# Fitting a nanobody to a zinc ribbon domain protein

A surface that mixes oily and charged side chains asks two things of a binder: it must cover the nonpolar groups closely, and it must repay any charged group for the water it loses. The putative zinc ribbon domain-containing protein from Methanomicrobiaceae poses this problem at a site where helices rich in aliphatic residues meet loops bearing cysteine, arginine and lysine. Every structure and outcome here is a prediction, unsupported by any binding measurement.

Target sequence: MNEQNEELFCQSCGIRIKSSDEQGTEKDGSKSPHYCSYCYMRGEFLQADITVNEMIELSAVKANKINVMPYDEAKKLNSVVIPGLKRWRE

Starting nanobody: QVQLVETGGGLVQAGGSLRLSCATSGFISRMSVMGWYRQAPGKERELVASISYVGIIYYADSVKGRFTISRDNAKNTISLEMNSLKPDDTAVYYCNIFHMGLGIDQNWGQGTQVTVSS

The two are predicted to dock like this:
Amino acid sequence: MNEQNEELFCQSCGIRIKSSDEQGTEKDGSKSPHYCSYCYMRGEFLQADITVNEMIELSAVKANKINVMPYDEAKKLNSVVIPGLKRWRE
Amino acid sequence: QVQLVETGGGLVQAGGSLRLSCATSGFISRMSVMGWYRQAPGKERELVASISYVGIIYYADSVKGRFTISRDNAKNTISLEMNSLKPDDTAVYYCNIFHMGLGIDQNWGQGTQVTVSS
Repeated sequence: MNEQNEELFCQSCGIRIKSSDEQGTEKDGSKSPHYCSYCYMRGEFLQADITVNEMIELSAVKANKINVMPYDEAKKLNSVVIPGLKRWRE
Repeated sequence: QVQLVETGGGLVQAGGSLRLSCATSGFISRMSVMGWYRQAPGKERELVASISYVGIIYYADSVKGRFTISRDNAKNTISLEMNSLKPDDTAVYYCNIFHMGLGIDQNWGQGTQVTVSS
């Protein structure tokens, strides 16, 4: 069932994981089933101490920087979506 | 790889209407945001309208009340119904799909010209 449209989404930041190169890694170096390489390497979150609100803002800053969405609109969308991701539900 | 194809552009007189469509070859997910952007000569590309999978819709102030974005999940298309068109709406209109997150994940169509004559 591996189609080009069957992609993982990072359960920390929401980014689509399009290939194994974009997967994060567990402590033993194996590929993470849940997290991308921007967020998670060798069993640890790269932004270990941030809050869900800080992740919402960080992702919104990124969207604004690449000129695809105004910051306030990206923040609104992230506020609906990011808290539901696995990392943040605990 | 996601491919996007815009259709429906053309020449229309001020006050007229056009309907743009964008067909996508990729899956649309909870993290996807689909949007219409436009770029007039000598200007920066600007977001016109967007719709997320979760139903959040945005319109630029310049088009509120005149443009309507919609999505047909069964056909993997998004549409922009443009009414009460003005010469200032003249631009190349682009469809885009992007995913929120810390990386860059966006895909652009090649654009369709909309020209509004006075």

Residues are numbered sequentially along each chain, without an antibody numbering scheme. The nanobody's binding loops are CDR1, CDR2 and CDR3. Each trial mutates the current lead, initially the starting nanobody, and is compared with it.

## The CDR3 loop and its surroundings

Trial 1 makes S29I+V54Y+G101T, and predicted affinity decreases sharply. In the current lead, S29 of CDR1 rests on target F9, V54 of CDR2 grazes target L77, V80 and V81, and the backbone of G101 in CDR3 hydrogen-bonds to target S59. The variant cannot be placed reliably, so its contacts are unknown. A branched threonine may not fit where glycine sits, but any of the mutations could contribute, and none is kept.

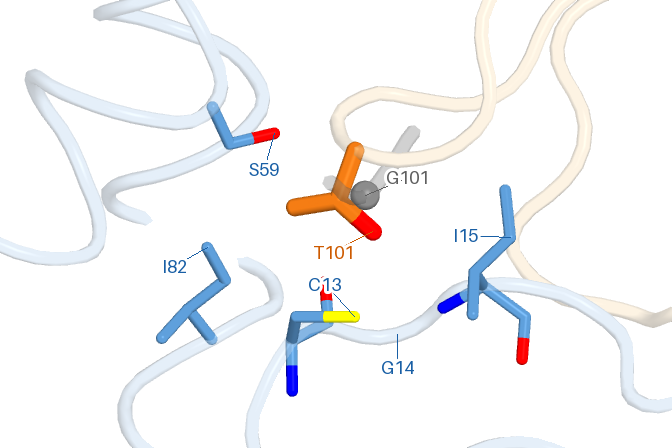
Binder G101T, overlaid on the earlier pose, with the old residue gray, the new side chain orange and target C13, G14, I15, S59 and I82 blue. The close-ups each come from a single predicted structure, whose polar contacts are dashed; some don't hold up in repeat predictions, and the text doesn't count them.

In trial 2, G103L is predicted to be harmless but of no benefit. This CDR3 glycine only brushes target I15, Y38 and K62, whereas leucine settles against the ring of target Y38. Meanwhile, backbone hydrogen bonds from binder M100 to target I15 and from binder L102 to target K62 disappear. Added packing may offset lost polar contacts, and the current lead retains glycine.

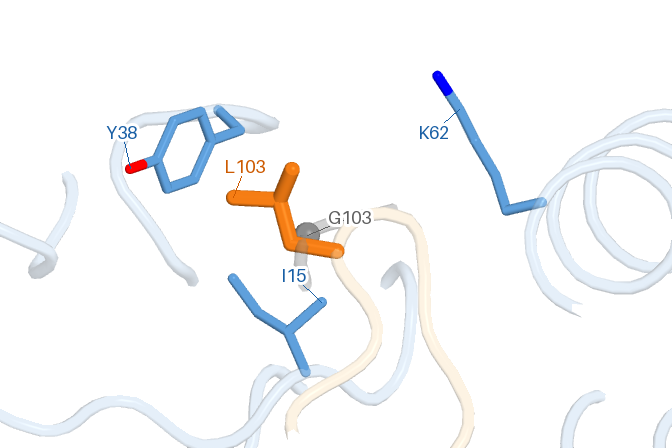
Binder G103L beside target I15, Y38 and K62.

Trial 3, G101R+L102F+D105N, is expected to hurt badly. Beyond the hydrogen bond at binder G101, it puts two kinds of interaction at risk: binder L102 nestles among target C13, M55 and L58, and binder D105 forms salt bridges with target R16 and K18. No dependable complex emerges. Extra bulk and lost negative charge are both plausible causes, and the set is discarded.

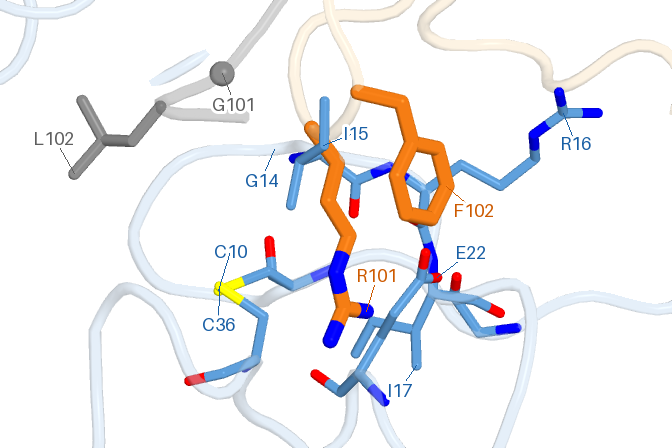
Binder G101R+L102F, superimposed on the earlier pose, near target L8, C10, G14, I15, R16 and I17.

With S29T+V54L+N107P, trial 4 is far inferior by the score. The original residues contribute modestly: binder S29 meets target F9, binder V54 skims the helix around target V80, and binder N107 just reaches target R16. Those contacts do little to explain why the variant has no clear placement. Proline might distort the base of CDR3, though it is not tested alone, and the current lead stands.

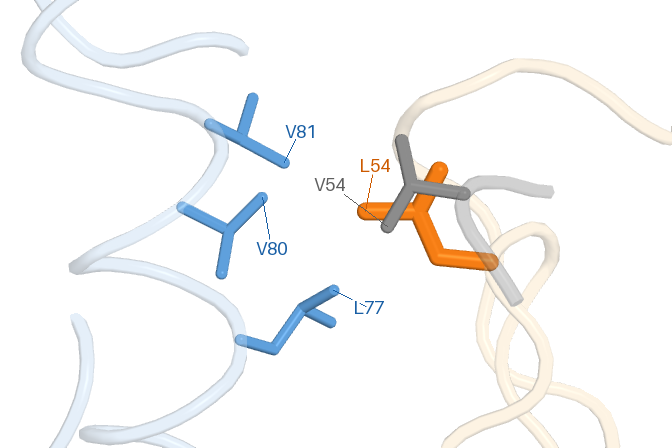
Binder V54L with target L77, V80 and V81.

Trial 5 introduces H99N, which leaves predicted affinity about the same. The CDR3 histidine lies against target F9 and R16, while the smaller asparagine makes only glancing contact with target I15 and R16. Binder I104 also slips off target I66. The histidine ring therefore seems dispensable, but with nothing gained, the current lead is unchanged.

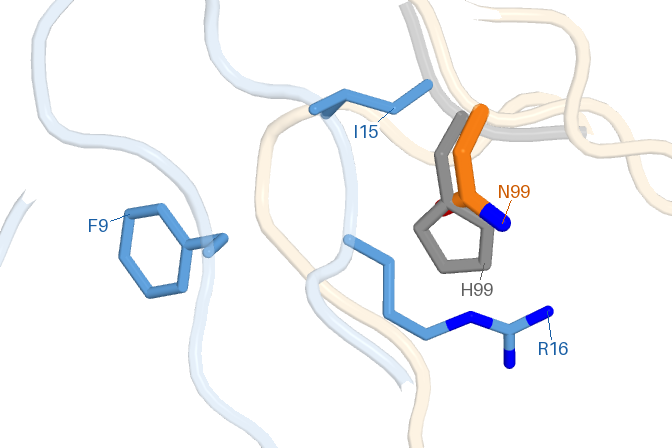
Binder H99N next to target F9, I15 and R16.

In trial 6, L102F+I104V+D105Y is predicted to be very harmful. It enlarges the CDR3 residue lodged against target M55 and L58, shortens the one touching target I66, and removes the charge paired with target R16 and K18. The resulting complex is too uncertain to interpret. Both shape and charge matching may suffer, and all three mutations are dropped.

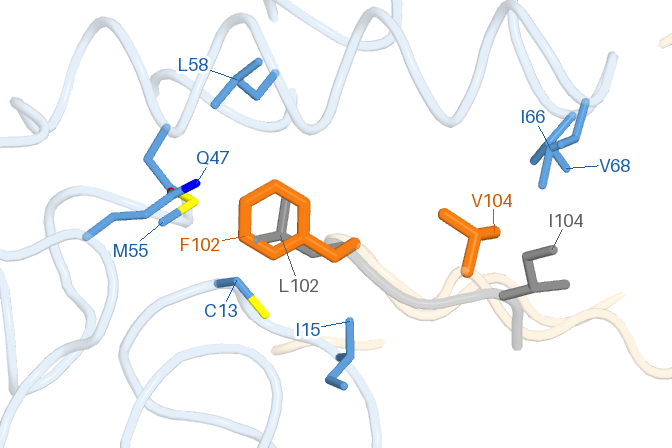
Binder L102F+I104V among target C13, I15, M55, L58, I66 and V68.

Trial 7 combines F27L+Y58N+N107Y and is expected to reduce affinity. Binder position 27 shifts from target N5 to E7, position 58 stays on target E73 with a smaller side chain, and the new Y107 hardly engages target R16 and K18. Nearby, binder M31 loses target F9 and L85 while gaining I82. Rearranged CDR1 packing may be part of the cost, but no mutation can be singled out and none is retained.

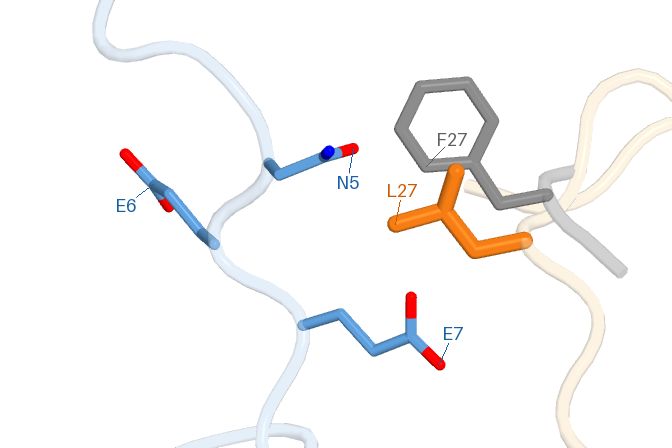
Binder F27L alongside target N5, E6 and E7.

Trial 8 makes G101M alone, and predicted affinity decreases steeply. Glycine brings the binder's backbone within hydrogen-bonding distance of target S59; with methionine, no credible binding arrangement is found. Here a single mutation accounts for the loss. Glycine has only a hydrogen for a side chain and can adopt unusual backbone angles, so limited room or loop geometry probably favors it. G101 stays.

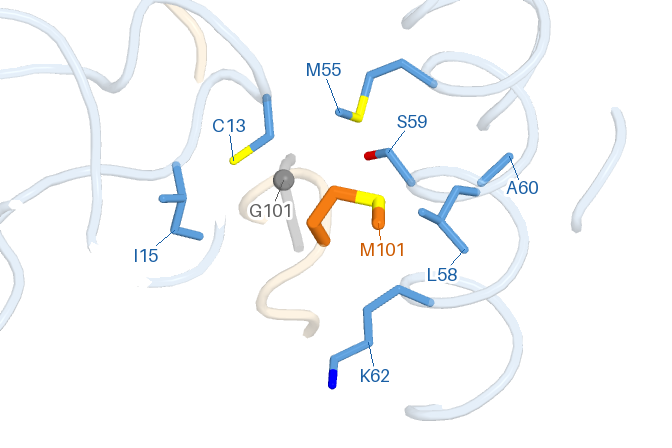
Binder G101M, placed on the earlier pose, with target C13, I15, M55, L58, S59 and K62.

## The basic patch and the CDR1 contact surface

Trial 9, D105A, is predicted to be harmful. The binder's aspartate lies against target I15 and pairs with the positive charges of target R16 and K18. Alanine keeps just a faint contact with that lysine. Although packing also shifts in other loops, the lost salt bridges are the simplest explanation, and aspartate remains.

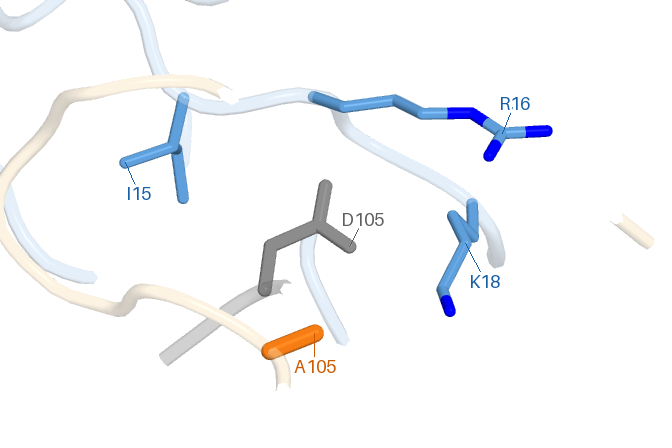
Binder D105A facing target I15, R16 and K18.

In trial 10, M31L is expected to enhance affinity. The CDR1 methionine spans target F9, G14, V81 and L85; leucine keeps G14 and V81, gives up the others and adds target L77. Binder R30 now reaches target V81 as well, although binder M100 loses its backbone bond to target I15. Branched and less flexible, leucine may seat CDR1 more neatly on the nonpolar helix. This variant becomes the current lead.

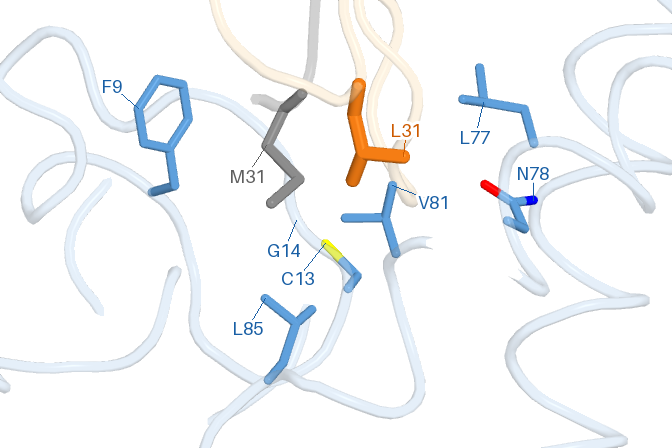
Binder M31L amid target F9, G14, L77, V81 and L85.

Trial 11 introduces D105E, and predicted affinity decreases greatly. Glutamate preserves the salt bridge to target R16 and still touches target K18, but loses the ion pair with that lysine and the contact with target I15. Binder H99 also loses a hydrogen bond to target R16. The charge is identical, so the extra methylene appears to misplace the carboxylate and disturb the loop. The current lead keeps D105.

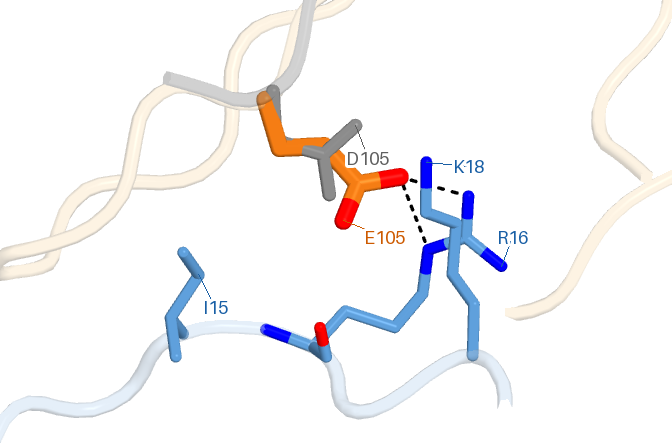
Binder D105E opposite target I15, R16 and K18.

Trial 12, L31W+H99W+I104L, is expected to hurt severely. Beforehand, binder L31 fits against target G14, L77 and V81, binder H99 bonds to target R16, and binder I104 touches target I66. Afterward, the nanobody's position is unresolved. The tryptophans may be too large for these spaces, though their effects cannot be separated from I104L. Nothing carries forward.

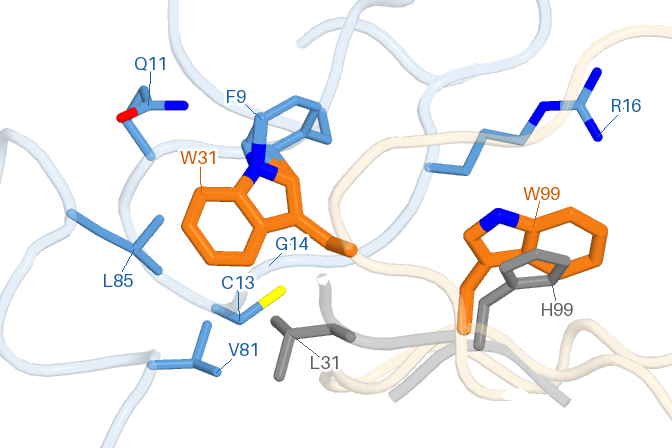
Binder L31W+H99W near target F9, G14, R16, V81 and L85.

## Where CDR3 meets the helices

In trial 13, Y58W+G101M+L102D is much inferior by the score. In the current lead, Y58 covers target P70 and E73, and L102 is surrounded by target C13, Y38, M55, L58 and S59. The variant yields no trustworthy structure and is set aside. G101M could explain this by itself, given trial 8, and burying aspartate in a largely nonpolar pocket would probably add a penalty.

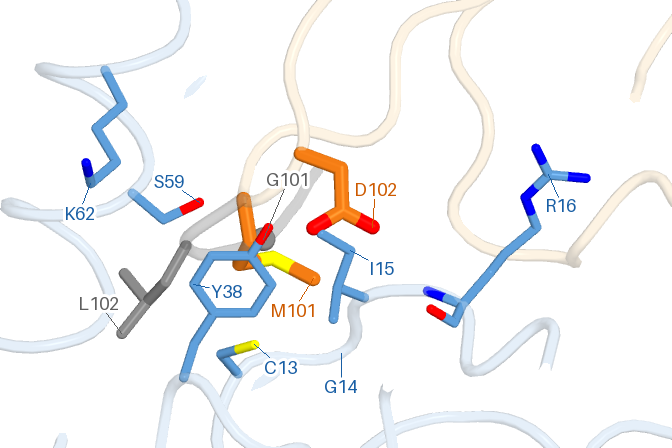
Binder G101M+L102D, mapped onto the earlier pose, with target C13, I15, Y38, S59 and K62.

Trial 14 makes I104Y, which is expected to reduce affinity drastically. The binder's isoleucine forms an aliphatic contact with target I66, whereas the tyrosine variant has no well-defined bound position. A long, rigid ring may not fit between CDR3 and the helix. Sparse contacts need not mean spare room, and I104 is retained.

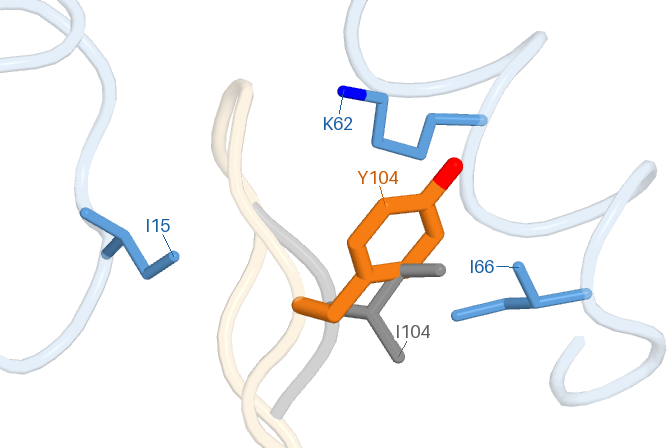
Binder I104Y beside target I15, K62 and I66.

Trial 15, M100F, is predicted to be strongly harmful. The binder's methionine touches target A63, A74 and L77. Phenylalanine keeps these, adds target M69 and N78, and restores the backbone bond to target I15, so the local contacts do not explain the result. Elsewhere, binder L31 loses target G14 and L77, and binder R30 loses target V81. The rigid ring may gain its packing at CDR1's expense, and methionine stays.

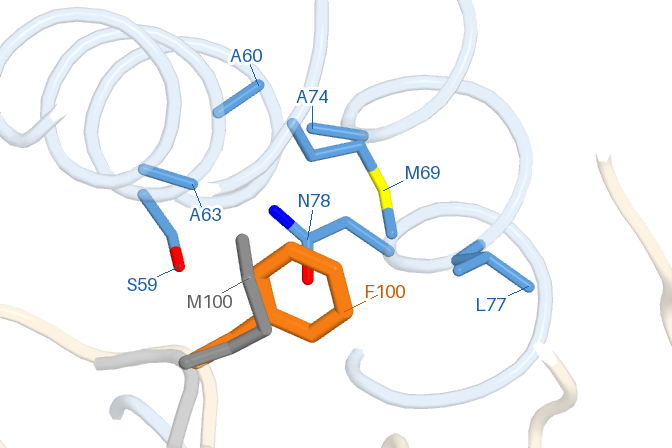
Binder M100F among target A63, M69, A74, L77 and N78.

Trial 16 introduces F98Y, and predicted affinity increases. Either ring, at the start of CDR3, lies against target I66 and V68, and no hydrogen bond to the target is evident for the added hydroxyl. The gains appear elsewhere: binder V33 reaches target V68, and L47 of the binder's framework meets target N67. A subtle settling against this target loop may be responsible. F98Y joins M31L in the current lead.

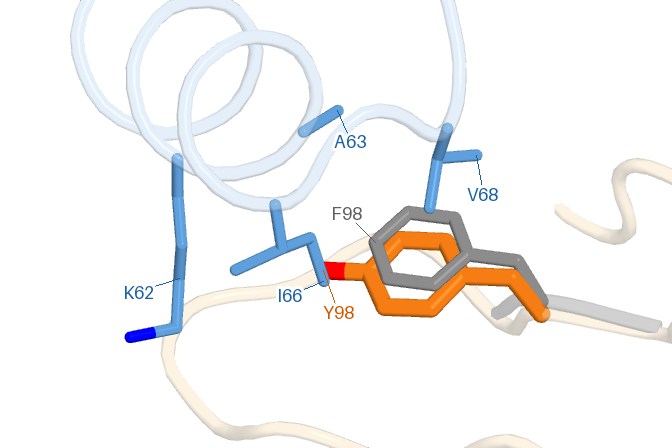
Binder F98Y with target K62, A63, I66 and V68.

## The CDR1 and CDR2 flanks

With F27Y+V54I+H99N, trial 17 is superior by the score. In the current lead, F27 touches target F9; tyrosine extends across target L8, F9 and R16 and hydrogen-bonds to the backbone of target I17. Binder I54 presses on target L77 and V80, which valine only grazes, and binder N99 maintains contact with target R16. Binder S50 also gains a hydrogen bond to the backbone of target V68. Since H99N alone is neutral in the starting design, the other mutations are likelier sources of the gain, but neither is isolated. All three enter the current lead.

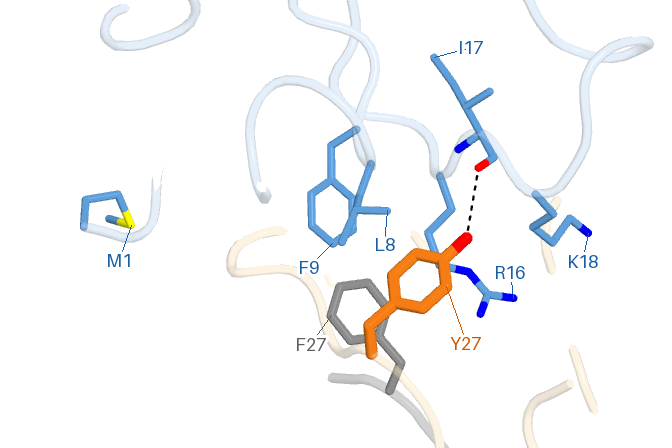
Binder F27Y alongside target L8, F9, R16, I17 and K18.

Trial 18, R30L+S52T+I57T, is expected to hurt. Binder position 30 still touches target V81, position 52 adds target M69 to its contact with L77, and position 57 remains at the fringe of target E73. However, binder Y27 loses its hydrogen bond to target I17, binder I56 leaves target M69, and binder N99 leaves target R16. The cost may thus be indirect, and the mutations are not adopted.

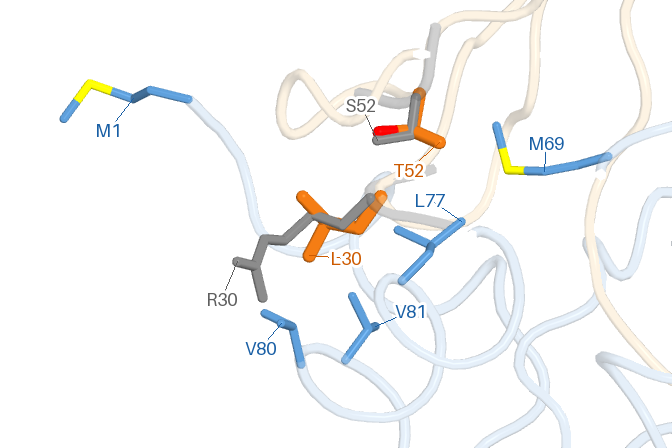
Binder R30L+S52T near target M69, L77, V80 and V81.

Trial 19 makes S32D+S50G+G101P, and predicted affinity decreases by a wide margin. In the current lead, S32 lies at the edge of target L77, while S50 and G101 hydrogen-bond to target V68 and S59, respectively. No reliable complex is obtained. A charge beside leucine, a missing hydroxyl and a proline-constrained backbone could each contribute, and the current lead is unchanged.

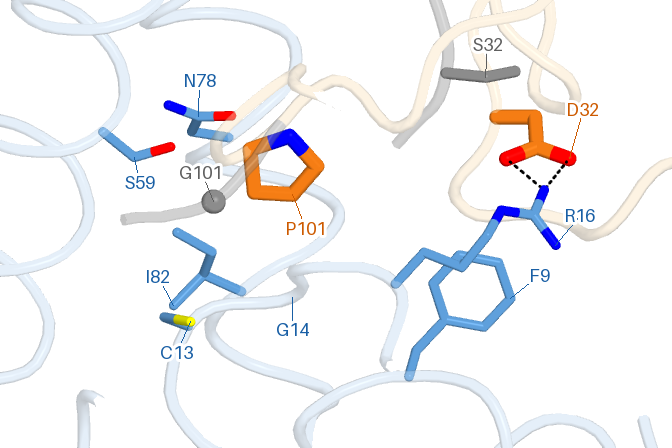
Binder S32D+G101P, overlaid on the earlier pose, with target F9, C13, G14, S59, N78 and I82.

## The interface as a whole

The best design comes from trial 17 and carries F27Y+M31L+V54I+F98Y+H99N. It is far superior to the starting nanobody by the score, and its interface is predicted with confidence.

Final nanobody: QVQLVETGGGLVQAGGSLRLSCATSGYISRLSVMGWYRQAPGKERELVASISYIGIIYYADSVKGRFTISRDNAKNTISLEMNSLKPDDTAVYYCNIYNMGLGIDQNWGQGTQVTVSS

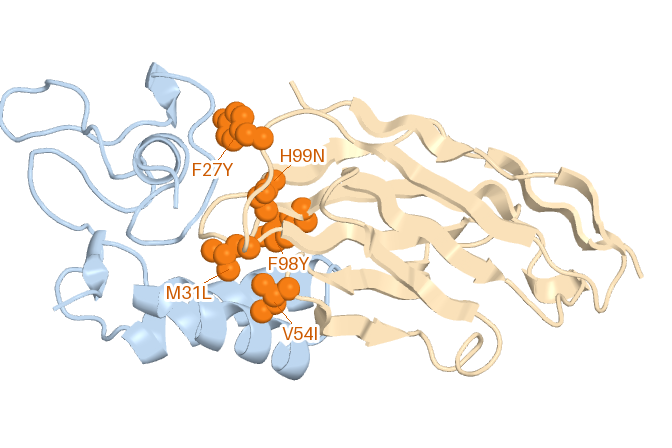
The whole final complex, with the target pale blue, the binder pale orange and side chains that differ from the start shown as orange spheres.

The predictions favor a closely fitted CDR3. Binder position 100 suits a flexible methionine against target A63 and L77, position 101 a glycine beside target S59, and position 105 an aspartate that reaches both target R16 and K18. Isoleucine is preferred to tyrosine at binder position 104. Binder L102 fills the pocket formed by target C13, C39, M55 and L58, although its replacements are tested only in combinations. Binder positions 99 and 103 are more forgiving, accepting asparagine and leucine, respectively.

Around this core, the predictions favor leucine at binder position 31, against the helix bearing target L77 and V81, and tyrosine at binder position 98, against target I66 and V68. Binder Y27, bonded to the backbone of target I17, and binder I54, on target L77 and V80, are supported only as part of a group.

The clearest changes to avoid in the binder are added bulk at 101, aromatic rings at 100 or 104, and removing or lengthening the acidic side chain at 105. On this surface, predicted affinity appears to depend on each side chain having the size and reach to make its own contacts without displacing those of its neighbors.